Engineer: The target is hypoxanthine phosphoribosyltransferase from Clostridia.

Target sequence: MNPAKTPRVLFSAETLQERINQIGRQISRDYAGLELIMVSVLKGSLYFMADLTRAIDLPVQLDFMTIGTFAHTTSRTGIVRITKDLDLDITNRHVLVIEDIIRTGLTTGYLVQNLETRKPASVKVCSLFVNPEQQLINVPIAYTGFVVSYNRLVGYGMDVNEQGRNLPYIVEIDKTENWSWPAGIQNS

Starting binder: FVSLIEIMEFMDNFDIDEDDMKKVLKILEELYKELEKDHEDDGDDDDDDKFNIRFIEIMIKALEKRLQ

Co-folded model of the target and the binder:
């Protein structure tokens, strides 16, 4: 049932951008004089990646990967494979992995370990949200936006059933609620 | 039918309890055995297969530690 009320806003667009600017300045200091390649797996990090790159005051390159099951072999269904790989060569390059949220660390850990096989100069992780209570594997995170314990976040790239990604702020929804676009949401 | 990516997405996107973790652990153990047998016979694309097998081992160890 879609209630008449708007979902509770956890992070306003302004709060998100302020934190992103802080992280961007920190990255700018830490990578001063270096070239940086920022890598993400779509789609959840789309908006975070875009806003963060524009908050970094040094040259950056962007790249994306997709991960899924791809049946190149007849006997190997279910194996995680990179279905769209990086366009850039990351050998001897400084790489920053960009995530929307890290819970168990499984997907991020897979990505980082895969990228490390390509002999980059460095691989570090930046995540807008981290839920350490759900951590299963240890993934060192160099930059954390916010530490959270919420179950269902929607907005700013994060979705429910491919909906809500373009909401400019983040709401929490009850996992039993149906998602609906908040009435009257507009940029003023 | 449950693939590794579906397991990883399930684990990453939901707040799972111990019963779910035990079920996932059993599924991963069976997947590990199947992939280990297939790997012994086929050398083509070995790097991807070795990487996935090692990552399944990591997931199994993490779940075993969490359940203890």
């Amino acid at each position: 049932m879609n209630p008449a009320k708007t979902p509770r806003v956890l992070f306003s667009a302004e709060t998100l951008q302020e934190r992103i600017n802080q992280i961007g300045r920190q990255i700018s200091r830490d990578y001063a004089g270096l070239e940086l390649i920022m890598v993400s797996v779509l789609k959840g990090s789309l908006y975070f990646m875009a806003d963060l790159t524009r908050a970094i005051d040094l040259p950056v390159q962007l790249d994306f990967m997709t991960i899924g099951t791809f049946a190149h072999t007849t006997s190997r269904t279910g194996i995680v494979r990179i279905t769209k790989d990086l366009d850039l060569d990351i050998t001897n390059r400084h790489v920053l992995v960009i995530e929307d949220i890290i819970r168990t660390g499984l997907t991020t850990g897979y990505l980082v370990q895969n990228l490390e096989t390509r002999k980059p100069a460095s691989v570090k992780v930046c995540s807008l949200f981290v839920n350490p209570e759900q951590q299963l594997i240890n993934v060192p995170i160099a930059y954390t936006g916010f530490v959270v314990s919420y179950n269902r976040l929607v907005g700013y790239g994060m979705d429910v059933n491919e909906q809500g990604r373009n909401l400019p702020y983040i709401v929490e929804i009850d996992k039993t609620e149906n998602w609906s676009w908040p009435a009257g949401i507009q940029n003023s | 039918f449950v693939s590794l990516i579906e397991i990883m997405e399930f684990m990453d996107n939901f707040d799972i309890d111990e019963d779910d973790m035990k079920k996932v652990l059993k599924i991963l153990e069976e997947l590990y055995k199947e992939l280990e047998k297939d790997h012994e016979d086929d050398g083509d694309d070995d790097d991807d297969d070795k990487f996935n097998i090692r990552f399944i081992e990591i997931m199994i160890k993490a779940l075993e530690k969490r359940l203890q």

Analyst: None of these binders has been made or tested, so every structure and outcome is a prediction.

Engineer: The first trial makes Leu4Ile and Phe51Leu in the binder. Leu4 shares a backbone hydrogen bond with target Gly78 and touches Val80, while Phe51 lies against target Tyr110, Gln113 and Asn114. A predicted gain or loss?

Analyst: Neither, so the baseline stays. Both new residues keep those contacts, suggesting that similar hydrophobic side chains can fill these places.

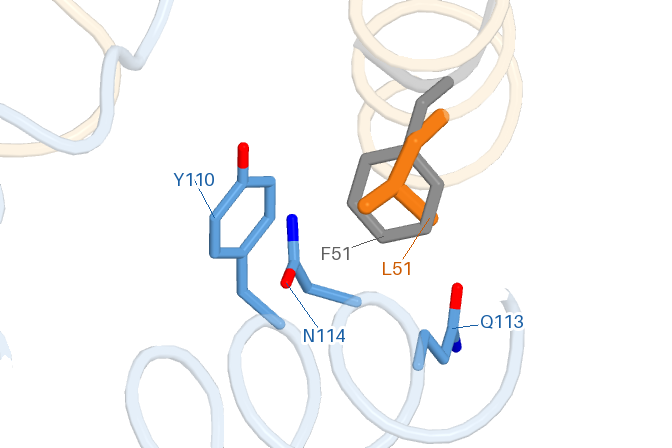
Phe51Leu beside target Tyr110, Gln113 and Asn114, with the old side chain gray, the new one orange and target residues blue. These views use one predicted model apiece and draw its polar contacts as dashes; the text goes by what most predictions agree on, which may be fewer bonds.

Engineer: How do Leu4Tyr and Arg66Gln affect the modelled bound state? Leu4 meets target Gly78 and Val80, and Arg66 hydrogen-bonds to the backbone of target Gln135 and touches Leu136.

Analyst: They destabilise it in the model. Tyr4 still touches Val80 and Gln66 still touches Leu136, but both hydrogen bonds go. The ring may displace the binder's backbone, or glutamine may be too short.

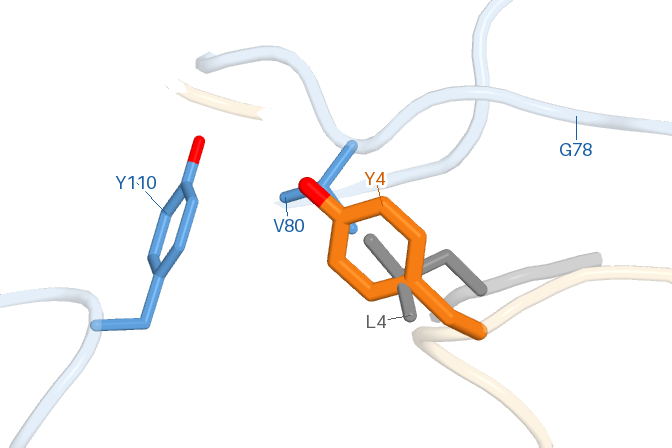
Leu4Tyr with target Gly78, Val80 and Tyr110.

Engineer: Are Phe1Gln and Asp15His bad news? Phe1 rests on target Thr77, and Asp15 only grazes target Gln134 and Asn151.

Analyst: Yes, predicted binding suffers. His15 settles against Gln134, but Gln1 finds no lasting partner, and binder Asn52 loses its hydrogen bond to target Tyr110. Those losses may outweigh the new contact.

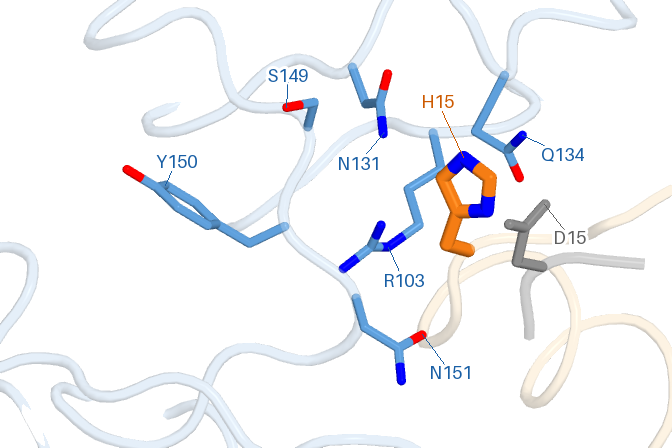
Asp15His near target Arg103, Gln134 and Asn151.

Engineer: Asn13 brushes target Arg103, and Asp48 forms a salt bridge with target Arg81. Is a variant with Asn13Asp and Asp48Glu expected to bind more tightly?

Analyst: Yes, it is predicted to, and it becomes the baseline. Glu48 keeps the salt bridge and also lies against Arg81, while Asp13 just reaches target Arg152. Glutamate's extra length and the added negative charge near arginines could each help.

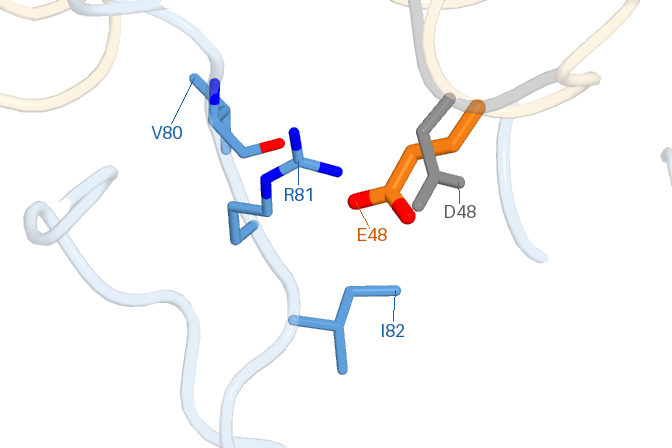
Asp48Glu with target Val80, Arg81 and Ile82.

Engineer: Would Met8Phe with Phe51Leu be a gain or a loss? Met8 touches target Leu106 and Thr107, and Phe51 touches target Tyr110, Gln113 and Asn114.

Analyst: A predicted gain, and both substitutions join the baseline. Phe8 keeps methionine's partners and adds Tyr110, while Leu51 retains the old contacts. Phe51Leu was part of a neutral pair earlier, which hints that the ring at position 8 helps by covering more hydrophobic surface, though it is not isolated.

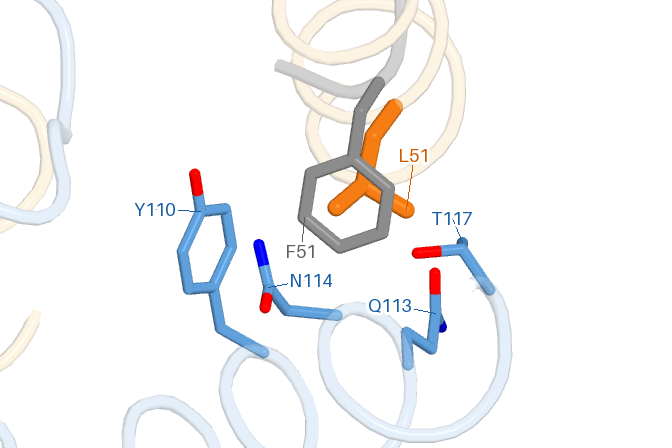
Phe51Leu with target Tyr110, Gln113, Asn114 and Thr117.

Engineer: What do Asp15Trp and Phe55Arg do to the bound state? Asp15 is in faint contact with target Lys175. Phe55 sits among target Leu106, Gly109, Tyr110, Gln113 and Ile137.

Analyst: It is predicted to be greatly destabilised. No reliable pose emerges, so the new contacts are unknown. Burying a charge in that largely nonpolar patch is plausibly costly, although the bulky tryptophan could contribute.

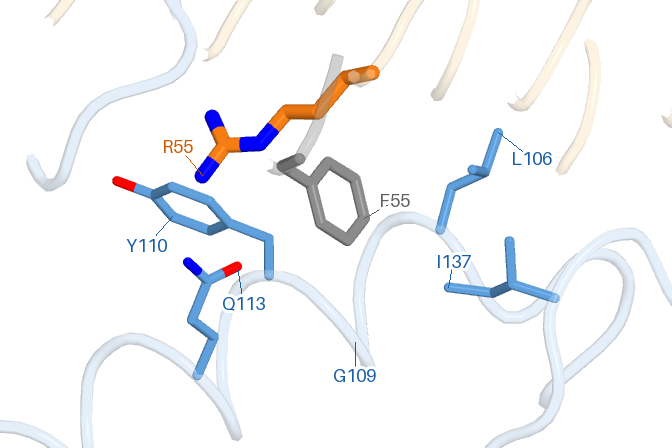
Phe55Arg amid target Leu106, Gly109, Tyr110, Gln113 and Ile137.

Engineer: Is it bad news to make Ser3Asn and Asp12Glu? Ser3 touches target Thr69 and Gly78. Asp12 lies against target Arg103 and Thr104, hydrogen-bonding to Thr104's side chain and backbone and, through backbone, to Gln134.

Analyst: Yes, predicted binding suffers badly. Asn3 loses Thr69, and Glu12 loses Arg103 and the bond to Thr104's backbone. Aspartate's shorter reach may suit this loop, but either substitution could be responsible.

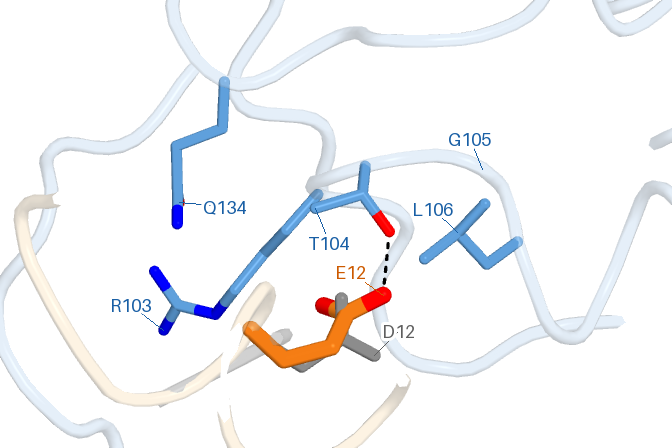
Asp12Glu with target Arg103, Thr104 and Gln134.

Engineer: Do Phe8Met and Leu63Ser give tighter predicted binding? Phe8 covers target Leu106, Thr107 and Tyr110, and Leu63 touches target Leu136.

Analyst: No, it is predicted to be far weaker. Met8 keeps only Leu106, Ser63 makes no stable contact, and binder Arg66 loses its bond to target Gln135. Both substitutions probably leave hydrophobic target surface uncovered.

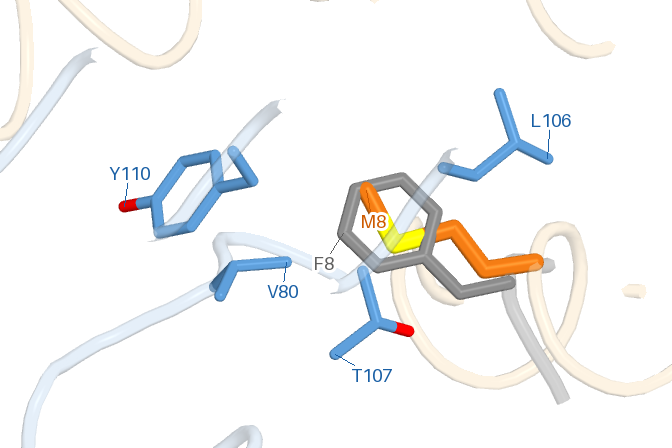
Phe8Met with target Val80, Leu106, Thr107 and Tyr110.

Engineer: Phe1 rests on target Thr77, and Phe55 fills the patch around target Leu106 and Tyr110. Are Phe1Asn and Phe55His a gain or a loss?

Analyst: A large predicted loss. Asn1 still touches Thr77. His55 hydrogen-bonds to Leu106's backbone and touches Gly109 and Tyr110, but loses Gln113 and Ile137. Binder Leu51 and Asn52 also lose contacts with Tyr110. A smaller, more polar ring may fill the patch poorly.

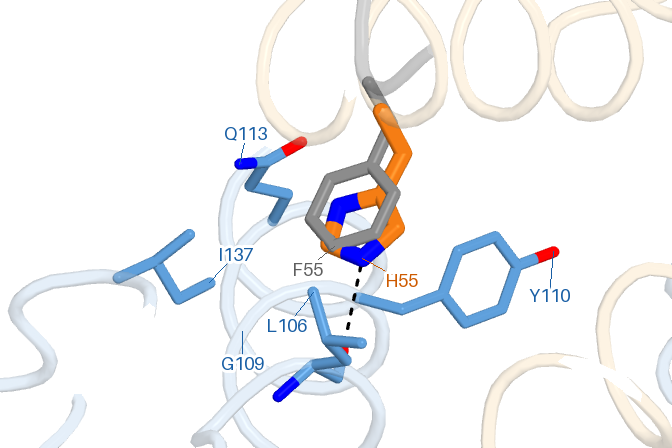
Phe55His amid target Leu106, Gly109, Tyr110, Gln113 and Ile137.

Engineer: How does the bound state respond to Leu35Arg and Asn52Asp? Both old residues touch target Ile79, and Asn52 hydrogen-bonds to target Tyr110 and the backbone of Val80.

Analyst: It is severely destabilised in the prediction, with no trustworthy pose. Both substitutions would put charge beside nonpolar Ile79, and aspartate lacks the amide that lets asparagine donate a hydrogen bond. Either could explain it.

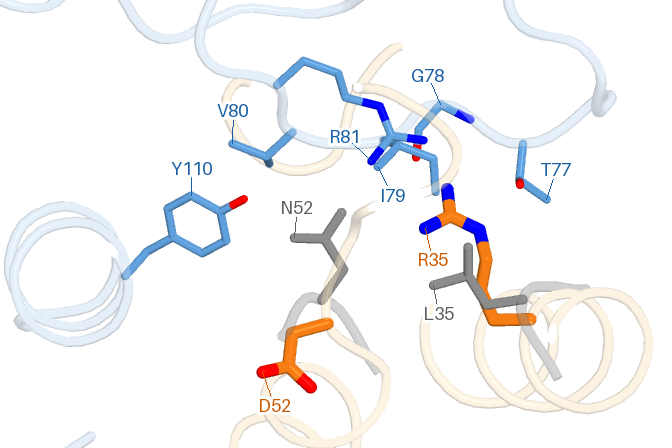
Asn52Asp and Leu35Arg laid onto the earlier design's pose, near target Ile79, Val80 and Tyr110.

Engineer: Are Phe14Tyr and Phe55Leu bad news for predicted binding? Phe14 leans on target Arg152 and Lys175, and Phe55 spans the patch from target Leu106 to Ile137.

Analyst: Yes, predicted binding falls sharply. Tyr14 trades its packing for a backbone hydrogen bond with Lys175. Leu55 reaches only Tyr110, and binder Asn52 loses its bond to that residue. Hydrophobicity alone seems insufficient at position 55, though Tyr14 may share the blame.

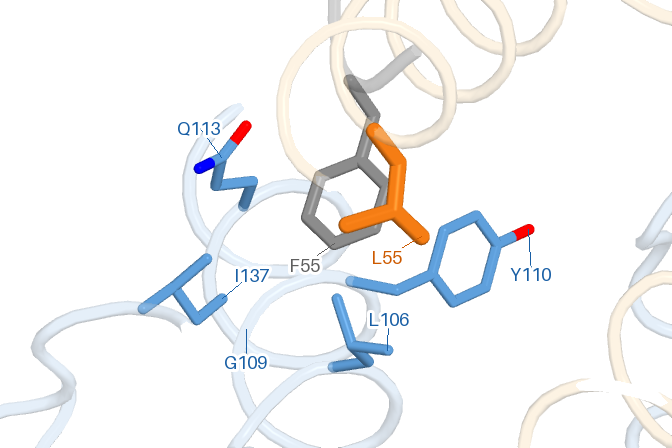
Phe55Leu amid target Leu106, Gly109, Tyr110, Gln113 and Ile137.

Engineer: Is a variant with Phe8Met and Glu48Trp predicted to bind more tightly? Phe8 covers target Leu106, Thr107 and Tyr110. Glu48 has its salt bridge with target Arg81 and a hydrogen bond to Ile82's backbone.

Analyst: No, predicted binding is weaker. Met8 again keeps only Leu106. Trp48 spreads over Arg81, Ile82 and target Asn114, but makes neither polar interaction. Its extra surface apparently cannot repay the combined losses.

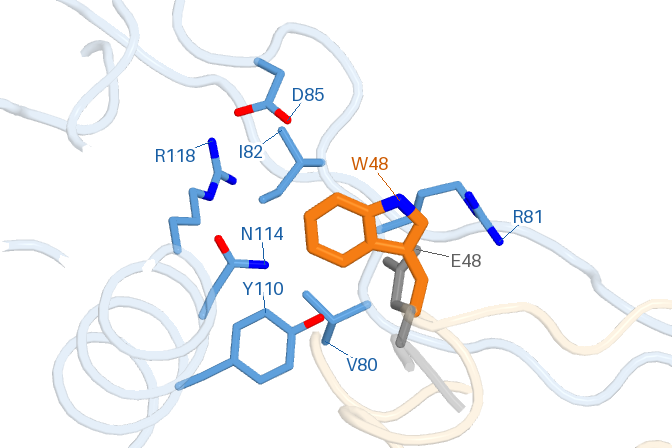
Glu48Trp with target Arg81, Ile82 and Asn114.

Engineer: What about Phe55Tyr and Ile58Gln, gain or loss? Phe55 contacts target Leu106, Gly109, Tyr110, Gln113 and Ile137, while Ile58 only skims Gln113 and Ile137.

Analyst: A predicted gain, and both enter the baseline. Tyr55 keeps the packing except with Ile137 and adds hydrogen bonds to the backbone of Leu106 and Tyr110. Gln58 hydrogen-bonds to Gln113. Unlike histidine, tyrosine seems to add polar contact while still filling the patch, but the credit belongs to the pair.

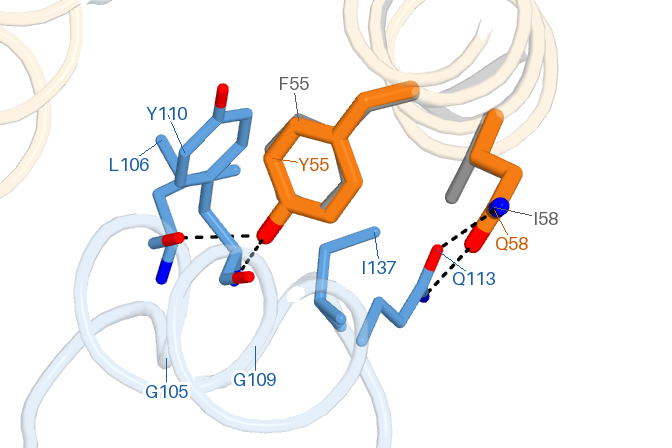
Phe55Tyr and Ile58Gln with target Leu106, Gly109, Tyr110 and Gln113.

Engineer: How would you characterise the effect of Ile5Leu and Ile7Val? Ile5 grazes target Ile67, Thr69, Val80 and Thr107, and Ile7 has no persistent target contact.

Analyst: The modelled bound state is strongly destabilised. Leu5 touches target Gly68, Val7 remains out of contact, and binder Phe14 loses target Arg152. These small shifts do not explain so large a drop.

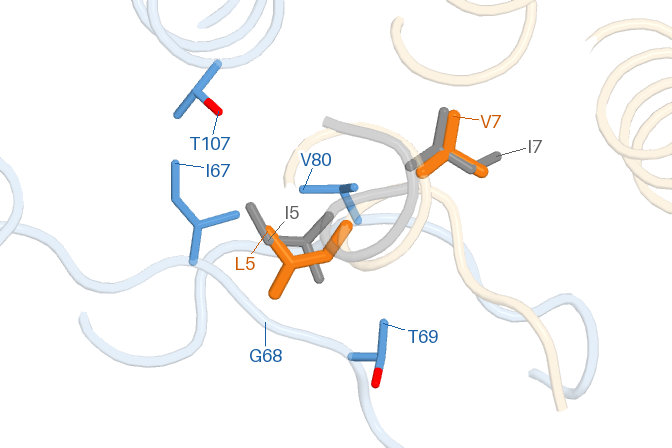
Ile5Leu and Ile7Val with target Ile67, Gly68, Thr69 and Val80.

Engineer: Are Glu9Arg and Asp15Glu bad news? Glu9 has no regular target partner, and Asp15 now forms a salt bridge with target Lys175.

Analyst: Yes, predicted binding suffers heavily. Arg9 finds no partner either, Glu15 loses the salt bridge, and binder Phe14 comes away from target Asn151 and Arg152. Reversing a charge near an arginine-rich surface might be costly even without direct contact.

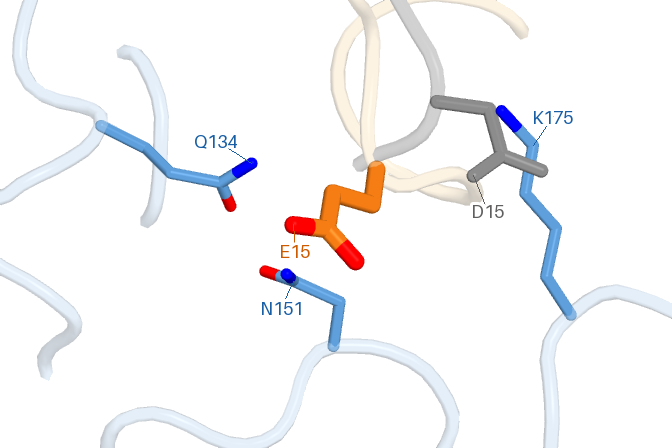
Asp15Glu with target Gln134, Asn151 and Lys175.

Engineer: With Phe14Asn and Asp15Glu, is the variant expected to bind more tightly? Phe14 lies against target Asn151, Arg152 and Lys175, and Asp15 pairs with Lys175.

Analyst: No, predicted binding is essentially unchanged, and the baseline stays. Asn14 only brushes target Gln134, and Glu15 only brushes Asn151 and Lys175. The ring and salt bridge therefore look dispensable. That casts suspicion on Glu9Arg in the previous trial, unless Asn14 compensates here.

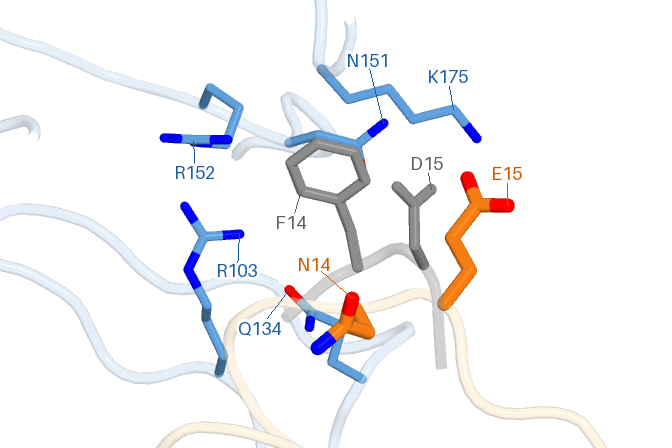
Phe14Asn and Asp15Glu with target Gln134, Asn151, Arg152 and Lys175.

Engineer: Would Val2Gln and Met11Trp be a gain or a loss? Val2 skims target Thr77 and Gly78, and Met11 rests against target Leu106.

Analyst: A large predicted loss, with no dependable pose. Tryptophan may be too bulky where flexible methionine fits, though Val2Gln cannot be excluded.

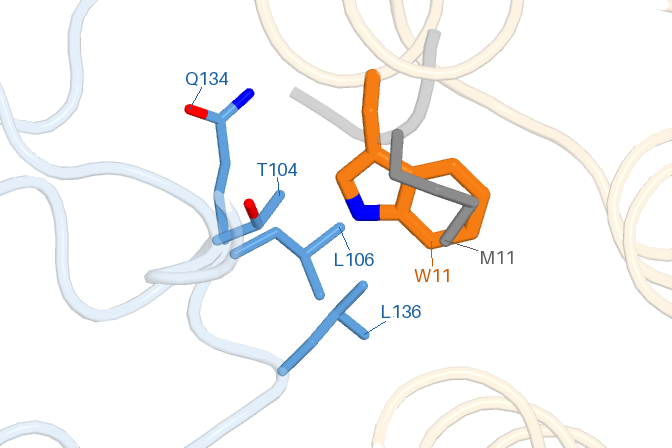
Met11Trp with target Thr104, Leu106, Gln134 and Leu136.

Engineer: Which design is best overall?

Analyst: The one carrying Met8Phe, Asn13Asp, Asp48Glu, Phe51Leu, Phe55Tyr and Ile58Gln. It is predicted to bind far better than the starting binder, with a confidently modelled interface.

Its sequence: FVSLIEIFEFMDDFDIDEDDMKKVLKILEELYKELEKDHEDDGDDDDEDKLNIRYIEQMIKALEKRLQ

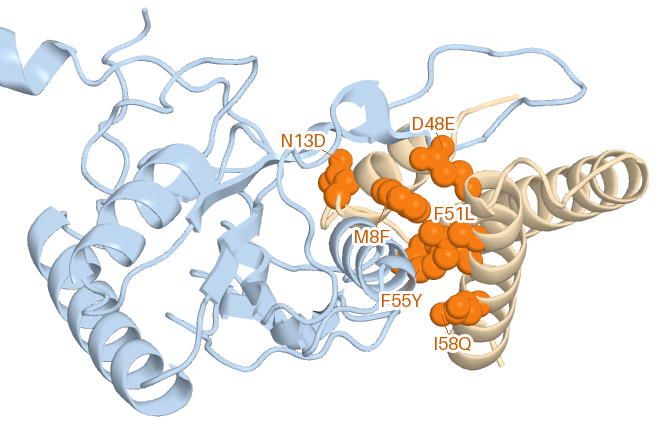
The whole final complex, with the target pale blue, the binder pale orange and side chains that differ from the start as orange spheres.

Engineer: So what does this target want from a binder?

Analyst: The predictions favor broad coverage of the target helix around Leu106 and Tyr110. That means large aromatic rings at binder positions 8 and 55, preferably Phe8 and Tyr55, flanked by hydrophobic Met11, Leu51 and Met59, with Gln58 bonding to target Gln113. On either side, binder Leu4 and Leu35 cover target Val80 and Ile79, and binder Leu63 covers target Leu136.

They also favor precise polar partners: binder Asp12 at target Thr104, binder Asn52 between target Val80 and Tyr110, and binder Arg66 at the backbone of target Glu133 and Gln135. Acidic binder residues at 46, 48 and 49 suit target Arg81 and Arg76. Positions 14 and 15 appear more forgiving.

The predictions argue against smaller or charged side chains at binder position 55, a return to methionine at 8, charges beside target Ile79, and bulky rings at 4, 11 or 48. Even conservative changes at 5, 7 and 12 look risky. Because every trial pairs two substitutions, each single-position preference remains an inference.